# A minibinder for a thioredoxin domain-containing protein, edit by edit

The target is a thioredoxin domain-containing protein from Gammaproteobacteria.

Target sequence: MNTQTKKRWGSWLIYIVLFIAVMLGANWWKTRDALSGNLSEFSGKLMNGSSFTIAAFSGKPVLFHFWATWCPICDLGMDTIESISHDYPVISVASWSKGQTEVKAYMLENQLTFPVMLDNSGELAQTFGLKGVPASFILSPTGEITFVETGYSTEPGLRLRLWISTLQD

Starting binder: DDDDDDDEDDERFLRKAAATVAFALKLNKLLFPGPEDAENGRIERIEEAAEEFFRLFLRVFFDDDD

Backbone model:
């Protein structure tokens, strides 16, 4: 390797490291207020009118997924959330969306079956400390928040975290 | 002089570093949009972000002067 090639490699590494550092720092900044602790006593009402309590899913990890109808990156992740919903309990929250009619239409158009809570005002998302969507909270079998993922998440990444969460108390 | 070459290299480095930071922040906004982005109609398409990432890649790898 000549001196010119070594200098170019060093420049690439610096920019790659800088890019990764900014991405990680921005994600950390956006998630610094994210809710922590145990949600076993949390309850809510689903869009279909039925009610749930996190305690009812005891014994399995739970994926608590925030999204919005206007969010393009959320669209890319919906097949992942649907696939996971067949293997793990999933509760989703449609935040900052225009209401039940729009959310129902979205679910039908995209052939999605996972449960949805309506959060039109974004009050629930703000209680969870979220500044945007998509976001996922992974709960342990006892209802403890074990992971918080903000922004786009991959299916292998979410499934690994769900599996790890099963191992944590 | 070697000092003159170092000053030009430093300016090029700073321009590419600034472009890298700006792109990283823009991509982070695309991957995690908020309600303000929806109300202002400022949600960028994923295709645009991918195009900008490719342009940054070309700038870092193949554009020594700009």
């Amino acid at each position: 390797m000549n001196t010119q090639t070594k200098k170019r490699w060093g420049s690439w590494l610096i920019y790659i490291v800088l890019f990764i550092a900014v991405m990680l720092g921005a994600n950390w900044w956006k998630t610094r207020d994210a809710l922590s602790g145990n949600l076993s006593e949390f309850s809510g009402k689903l869009m279909n009118g039925s009610s749930f309590t996190i305690a009812a899913f005891s014994g399995k990890p739970v994926l608590f997924h925030f999204w919005a109808t206007w969010c393009p990156i959320c669209d890319l992740g919906m097949d992942t959330i649907e696939s996971i919903s067949h293997d793990y309990p999933v509760i989703s929250v449609a935040s900052w969306s225009k209401g039940q009619t729009e959310v129902k239409a979205y679910m039908l158009e995209n052939q999605l079956t996972f449960p949805v809570m309506l959060d039109n005002s974004g009050e629930l998302a703000q209680t969870f400390g979220l500044k945007g969507v998509p976001a996922s909270f992974i709960l342990s079998p006892t209802g403890e928040i074990t992971f918080v993922e903000t922004g786009y998440s991959t299916e292998p990444g979410l499934r690994l975290r769900l599996w790890i969460s099963t191992l944590q108390d | 002089d070697d000092d003159d070459d170092d000053d030009e290299d430093d300016e090029r480095f700073l321009r590419k570093a600034a472009a890298t930071v700006a792109f990283a922040l823009k991509l982070n906004k695309l991957l995690f949009p908020g309600p303000e982005d929806a109300e202002n109609g400022r949600i960028e398409r994923i295709e645009e972000a991918a195009e900008e990432f490719f342009r940054l890649f070309l700038r870092v790898f193949f554009d020594d002067d700009d």

Everything said here about structure and binding comes from computational prediction, not from measurement.

## P to W at position 33, P to F at position 35

The first mutant carries P to W at position 33 and P to F at position 35, and the pair is predicted to diminish binding severely compared with the starting design. In that design, the binder's P33 sits in the loop after helix 1, against the target's W70 and C71, and shares a backbone-to-backbone hydrogen bond with the target's V133. P35, at the start of helix 2, rests on the target's W96. With both prolines replaced, the model no longer settles on a way for the binder to sit. Two much larger aromatic side chains may not fit here, but the pair doesn't show which one does the damage. The starting design stays the best.

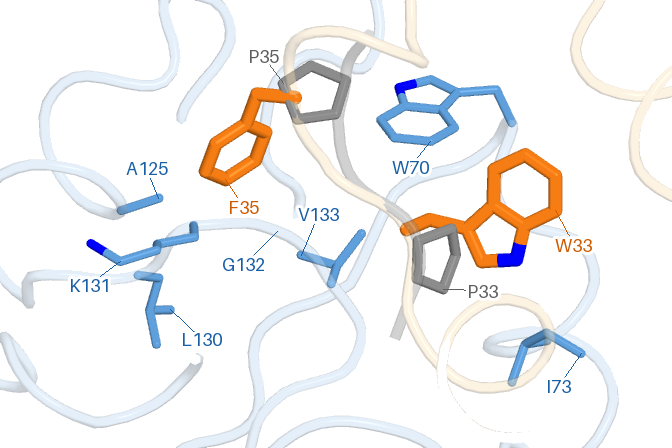
The P33W and P35F replacements, with the old side chains in gray, the new ones in orange and target residues W70, I73, A125, L130, K131, G132 and V133 in blue. Here and below, any dashes link polar atoms that lie close in one sampled model; the discussion ignores those that don't recur across predictions.

## F to H at position 23, F to R at position 32

This mutant combines F to H at position 23, in helix 1, with F to R at position 32, in the loop that follows, and computed binding goes down sharply. The binder's F23 lies against the target's F19. F32 has a wider reach, touching the target's K30, G132, V133, P134, T150 and G151. None of this can be traced in the mutant, whose placement is uncertain. Arginine probably suits position 32 poorly because it puts a charge where a phenylalanine lay against mostly uncharged residues, one of its few charged neighbors being a lysine of like charge. Neither replacement is kept.

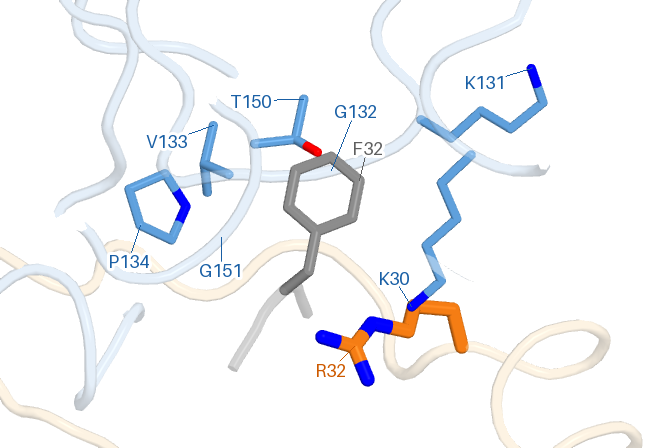
The F32R replacement, laid onto the earlier design's pose, near target residues K30, K131, G132, V133, P134, T150 and G151.

## D to E at position 64

D to E at position 64, in the binder's C-terminal tail, is predicted to be harmless, leaving the mutant level with the best design so far. D64 only grazes the target's R8, and E64 has no lasting contact at all. Both side chains are acidic and both sit at the edge of the complex, so a small effect is unsurprising. The best design so far keeps its aspartate.

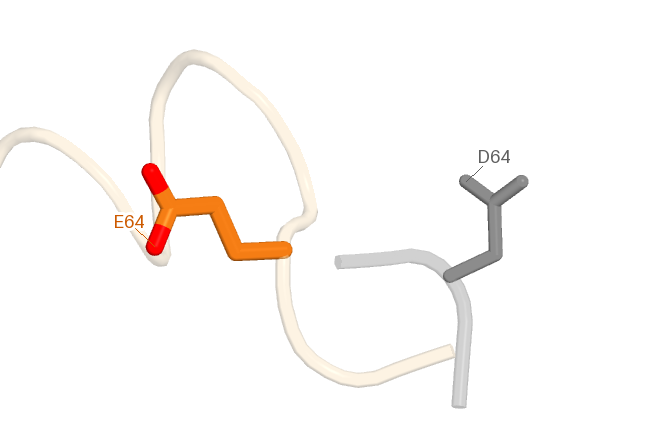
The D64E replacement, with the old binder laid onto the new pose and no target residue close enough to be drawn.

## T to D at position 20, P to A at position 35

Next come T to D at position 20, in helix 1, and P to A at position 35, with a large predicted loss. The binder's T20 nestles against the target's L18 and F19, both greasy, while P35 covers W96. The mutant has no reliable placement. An aspartate facing L18 and F19 would bring a charge to a hydrophobic patch, which is a likely reason for the loss, although the proline changes at the same time and may share the blame. Both original residues stay.

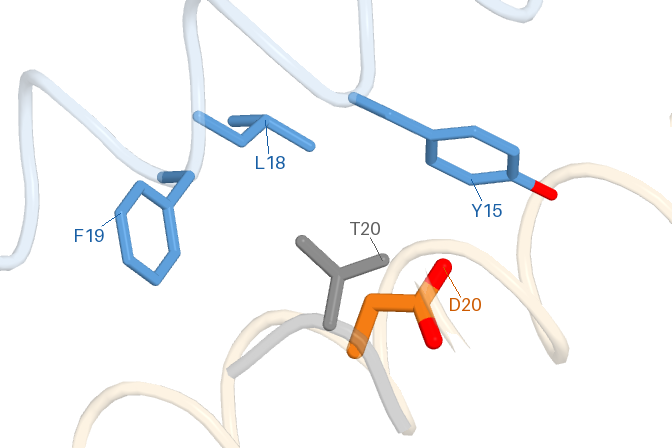
The T20D replacement near target residues Y15, L18 and F19.

## F to H at position 23, L to M at position 31

Here F to H at position 23 returns, now with L to M at position 31, near the end of helix 1. Computed binding barely moves. H23 loses the steady contact that F23 has with the target's F19, whereas M31 still covers I73, as L31 does. Elsewhere, the binder's N28 gains contact with the target's M23, and I46 lets go of L76. Methionine is hydrophobic like leucine, which probably explains why it is tolerated. The result also makes F23H an unlikely main cause of the earlier loss alongside F32R. The best design so far is unchanged.

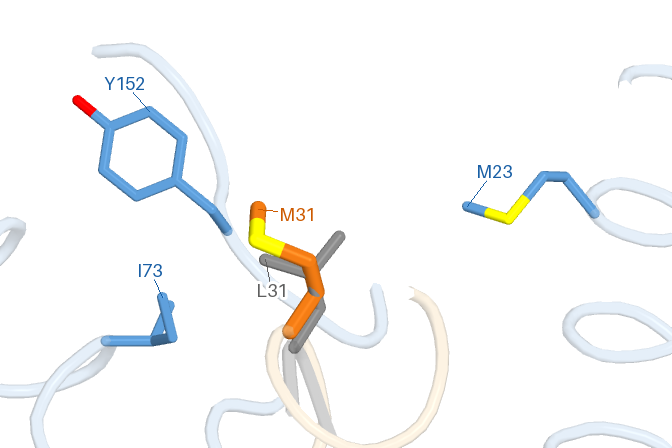
The L31M replacement near target residues M23, I73 and Y152.

## L to R at position 27, L to F at position 31

With L to R at position 27 and L to F at position 31, both in helix 1, the mutant is predicted to bind far less well. The binder's L27 sits on the target's F19 and M23, and L31 on I73. No dependable arrangement survives the double replacement. A charged arginine facing F19 and M23 is the likelier problem, but no mutant tests either change alone. Both leucines are retained.

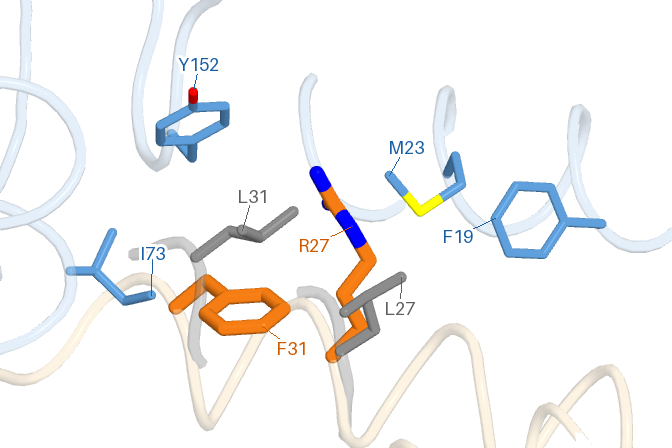
The L31F and L27R replacements near target residues F19, M23, I73 and Y152.

## F to N at position 13, F to I at position 61

F to N at position 13, early in helix 1, and F to I at position 61, in helix 3, make no real difference to predicted binding. The binder's F13 leans on the target's I14 and Y15. N13 gives up that packing but forms hydrogen bonds with Y15 through both its backbone and its side chain, which may make up for the lost surface. I61 keeps F61's contact with W12, and N28 picks up M23. The pair is not carried forward.

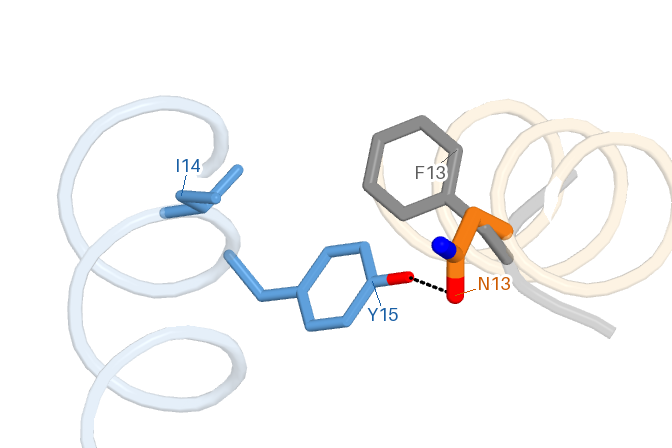
The F13N replacement near target residues I14 and Y15.

## N to P at position 28

A single replacement, N to P at position 28 in helix 1, brings a plain predicted loss. The binder's N28 touches the target's A26 and hydrogen-bonds with K30. The mutant's pose is too uncertain to show what replaces these contacts. Proline cannot offer asparagine's side-chain hydrogen bond, and it tends to break a helix when placed inside one, so the loss is easy to rationalize. N28 stays.

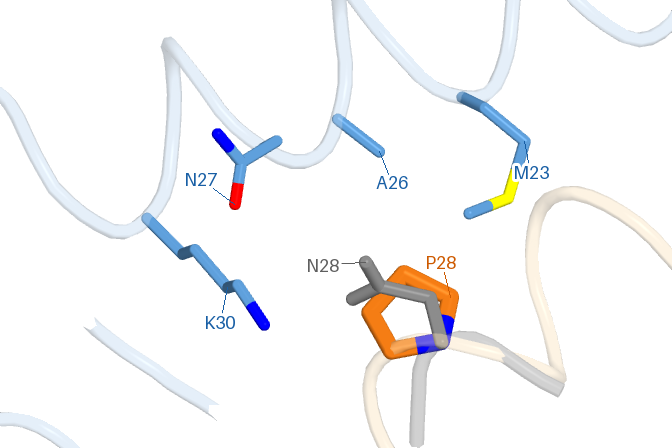
The N28P replacement near target residues M23, A26, N27 and K30.

## A to H at position 38

A to H at position 38, in helix 2, is predicted to boost binding by a plain margin. Alanine and histidine both rest on the target's W70, but histidine is larger and probably covers more of it. In helix 3, the binder's F61 now also reaches Y15, and F62 reaches W12. H38 is carried forward, and this mutant becomes the best design so far.

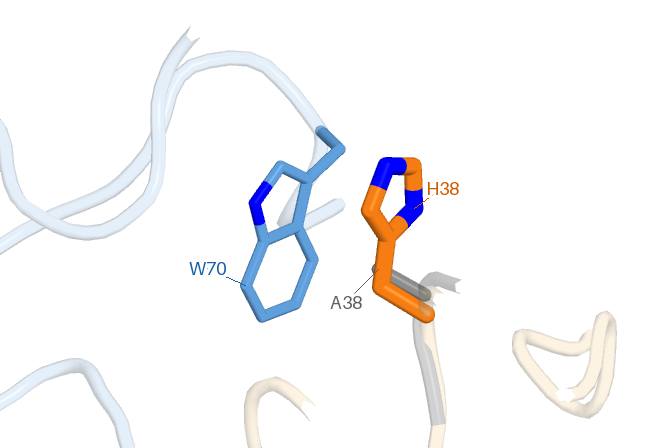
The A38H replacement near target residue W70.

## F to D at position 32, P to D at position 33

Two aspartates enter the loop, F to D at position 32 and P to D at position 33, and the predicted loss is large. F32 spans the target's K30, G132, V133, P134, T150 and G151, while P33 meets W70, C71 and I73 and pairs with V133 through the backbone. The model finds no convincing home for the mutant. Placing two negative charges side by side against a mostly uncharged surface is a probable cause, though the two can't be told apart. Neither is kept.

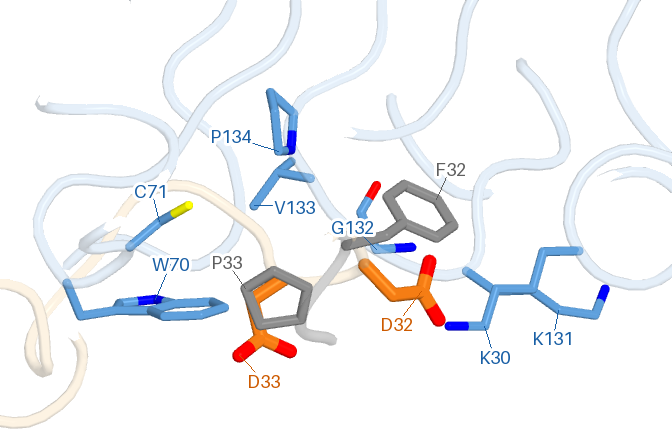
The F32D and P33D replacements, laid onto the earlier design's pose, near target residues K30, W70, C71, K131, G132, V133 and P134.

## F to I at position 23, H to M at position 38

F to I at position 23 and H to M at position 38 together leave computed binding about where it was. I23 brushes the target's F19 just as lightly as F23 now does, and M38 still covers W70. Methionine, like histidine, is much larger than the original alanine, which may be why it serves about as well. The best design so far keeps F23 and H38.

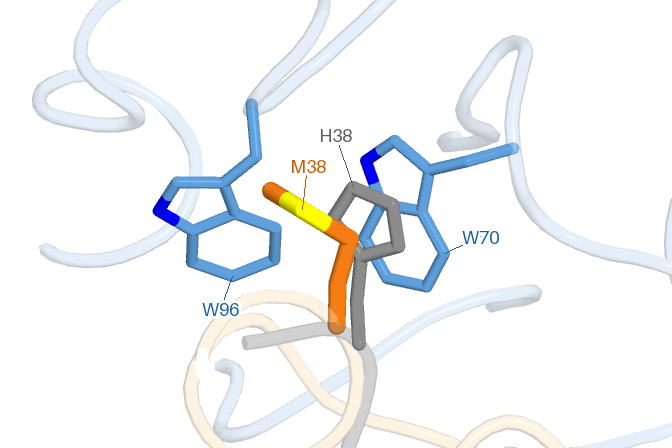
The H38M replacement near target residues W70 and W96.

## K to R at position 16

K to R at position 16, in helix 1, is predicted to be harmless. Either side chain lies along the target's Y15. Both are long and positively charged, so the exchange changes little. Lysine remains.

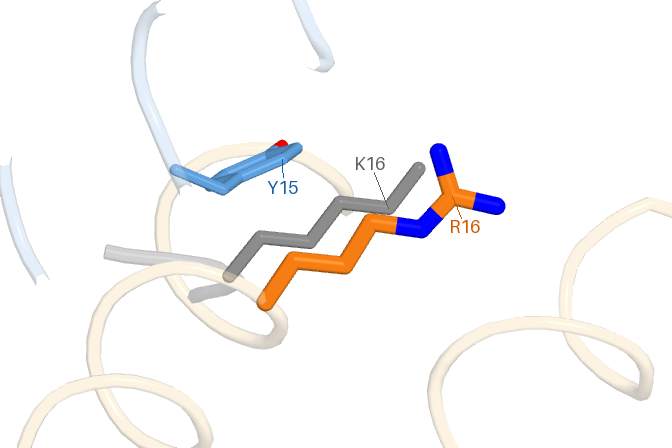
The K16R replacement near target residue Y15.

## P to L at position 33, G to T at position 34

P to L at position 33 and G to T at position 34 give a large predicted gain. L33 keeps the contact with the target's I73 and the backbone hydrogen bond with V133, but gives up W70 and C71. T34 stays as loosely placed near W70, K131 and G132 as G34 was. The binder's N28 gains M23, while F32 loses P134 and I46 loses P72. This tally doesn't account for so large a gain, and the two replacements are never separated. Both are carried forward.

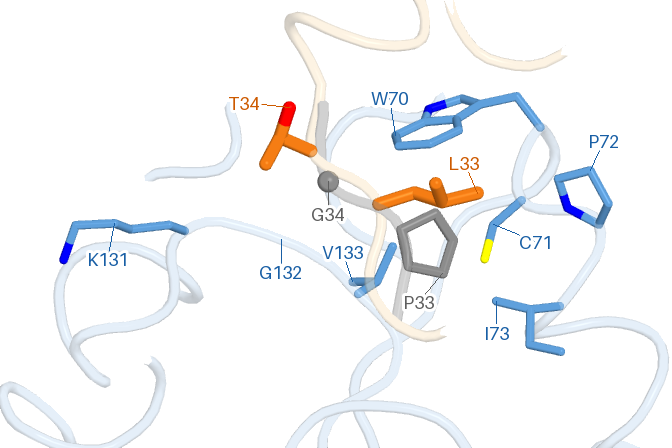
The P33L and G34T replacements near target residues W70, C71, P72, I73, K131, G132 and V133.

## K to Y at position 16, P to L at position 35

The mutant with K to Y at position 16 and P to L at position 35 is predicted to be much the weaker binder. Yet Y16 still lies on the target's Y15, and L35 on W96. L33 even adds W70, C71 and P72, while F62 loses W12. The contacts don't explain the size of the drop, nor which replacement is at fault. K16 and P35 stay.

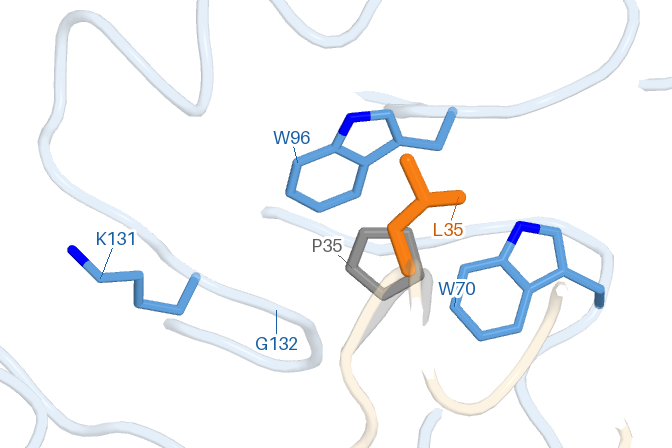
The P35L replacement near target residues W70, W96, K131 and G132.

## H to A at position 38

H to A at position 38 puts back the original alanine, now alongside L33 and T34, and is predicted to be very harmful. A38 still touches the target's W70, and L33 gains W70, C71 and P72. Counting contacts would not foretell this. The smaller side chain probably covers W70 less well. H38 is kept.

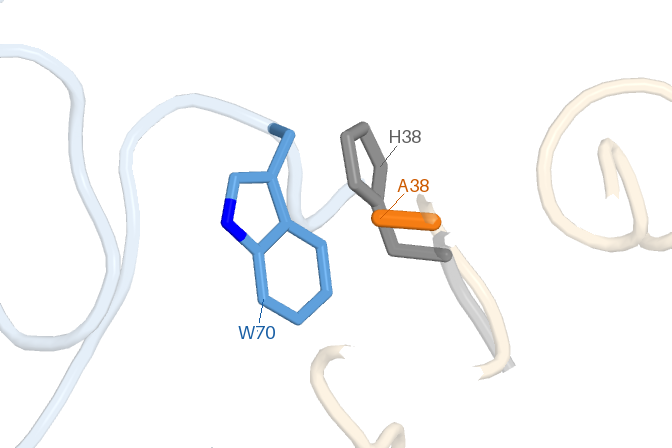
The H38A replacement near target residue W70.

## F to Q at position 32, F to N at position 53

F to Q at position 32 and F to N at position 53, in helix 3, bring a plain predicted gain. Q32 lets go of the target's K30 and K131 but stays against G132, V133, T150 and G151, and its side chain hydrogen-bonds to the backbone of G132 and P134. Glutamine is polar without being charged, which may suit this stretch. Position 53 has no steady target contact before or after, so its share in the gain is unclear. Both replacements are carried forward.

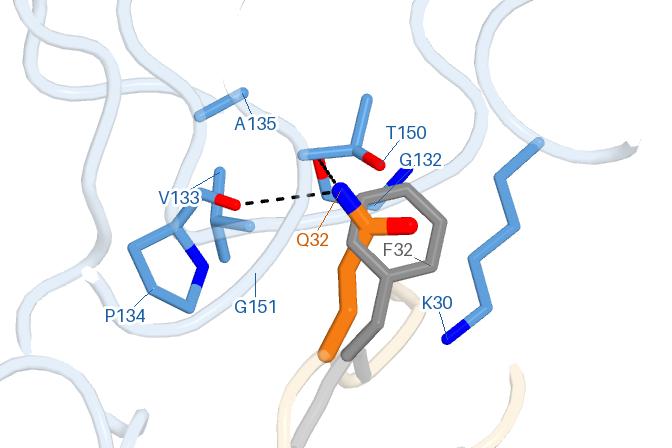
The F32Q replacement near target residues K30, G132, V133, P134, A135, T150 and G151.

## A to L at position 17

A to L at position 17, in helix 1, leaves predicted binding essentially unchanged. A17 only skims the target's Y15 and L18, while L17 settles firmly against both. The binder's V21 loses V22 in the process, which may offset the added hydrophobic contact. Alanine stays.

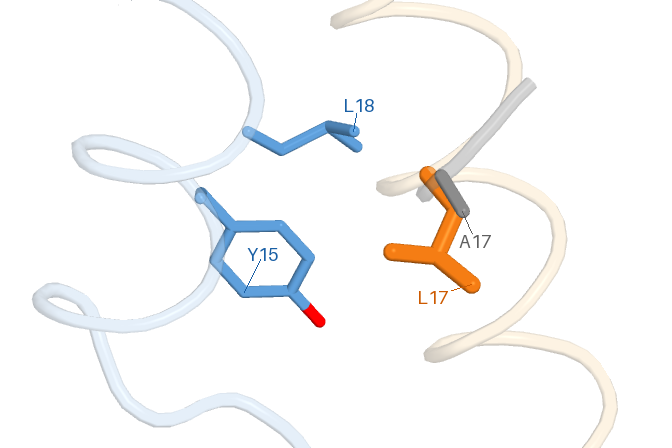
The A17L replacement near target residues Y15 and L18.

## The final design

The best design overall carries Q32, L33, T34, H38 and N53, and is predicted to bind far better than the starting design.

Final binder: DDDDDDDEDDERFLRKAAATVAFALKLNKLLQLTPEDHENGRIERIEEAAEENFRLFLRVFFDDDD

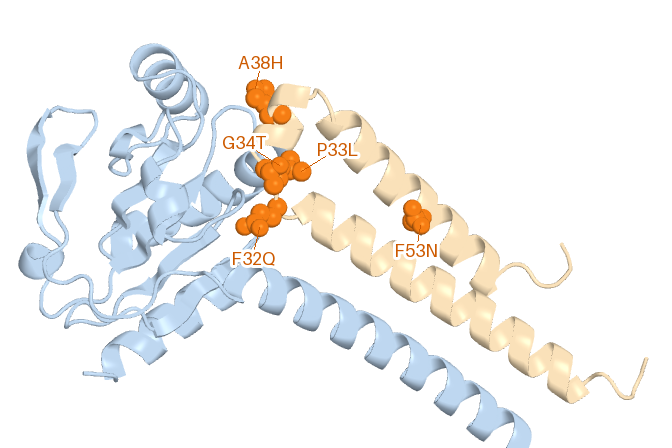
The whole final complex, with the target in pale blue, the binder in pale orange and the side chains that differ from the starting design as orange spheres.

## What this target wants from a binder

The predictions favor a mostly hydrophobic helix 1 laid along the target's I14, Y15, L18, F19, V22 and M23. Positions 20 and 27 face this greasy strip, and the mutants that put a charge at either one lose heavily, though each carries a second change. Position 31 wants a hydrophobic side chain: leucine works, and methionine seems to. Positions 13, 17 and 23 are more forgiving. Position 16 accepts lysine or arginine. At position 28, asparagine is worth keeping for its hydrogen bonds with the target, and proline should be avoided.

The loop is where choices matter most. Position 32 appears to want an uncharged side chain, and glutamine, which can hydrogen-bond to the target's backbone, is the best found. Arginine and aspartate both appear in losing pairs there. At position 33, leucine does well together with threonine at 34, while tryptophan and aspartate appear only in losing pairs. Proline at 35, over W96, is best left alone, since its replacements by phenylalanine, alanine and leucine all sit in mutants that lose badly, though never by themselves.

Position 38 gives the clearest lesson. It wants a side chain large enough to cover W70, with histidine the best supported, methionine a likely alternative and alanine a poor choice. In helix 3, I43, F61 and F62 complete the hydrophobic contact with W70, P72, W12 and Y15, and of these only F61 has been varied, with isoleucine tolerated in a pair.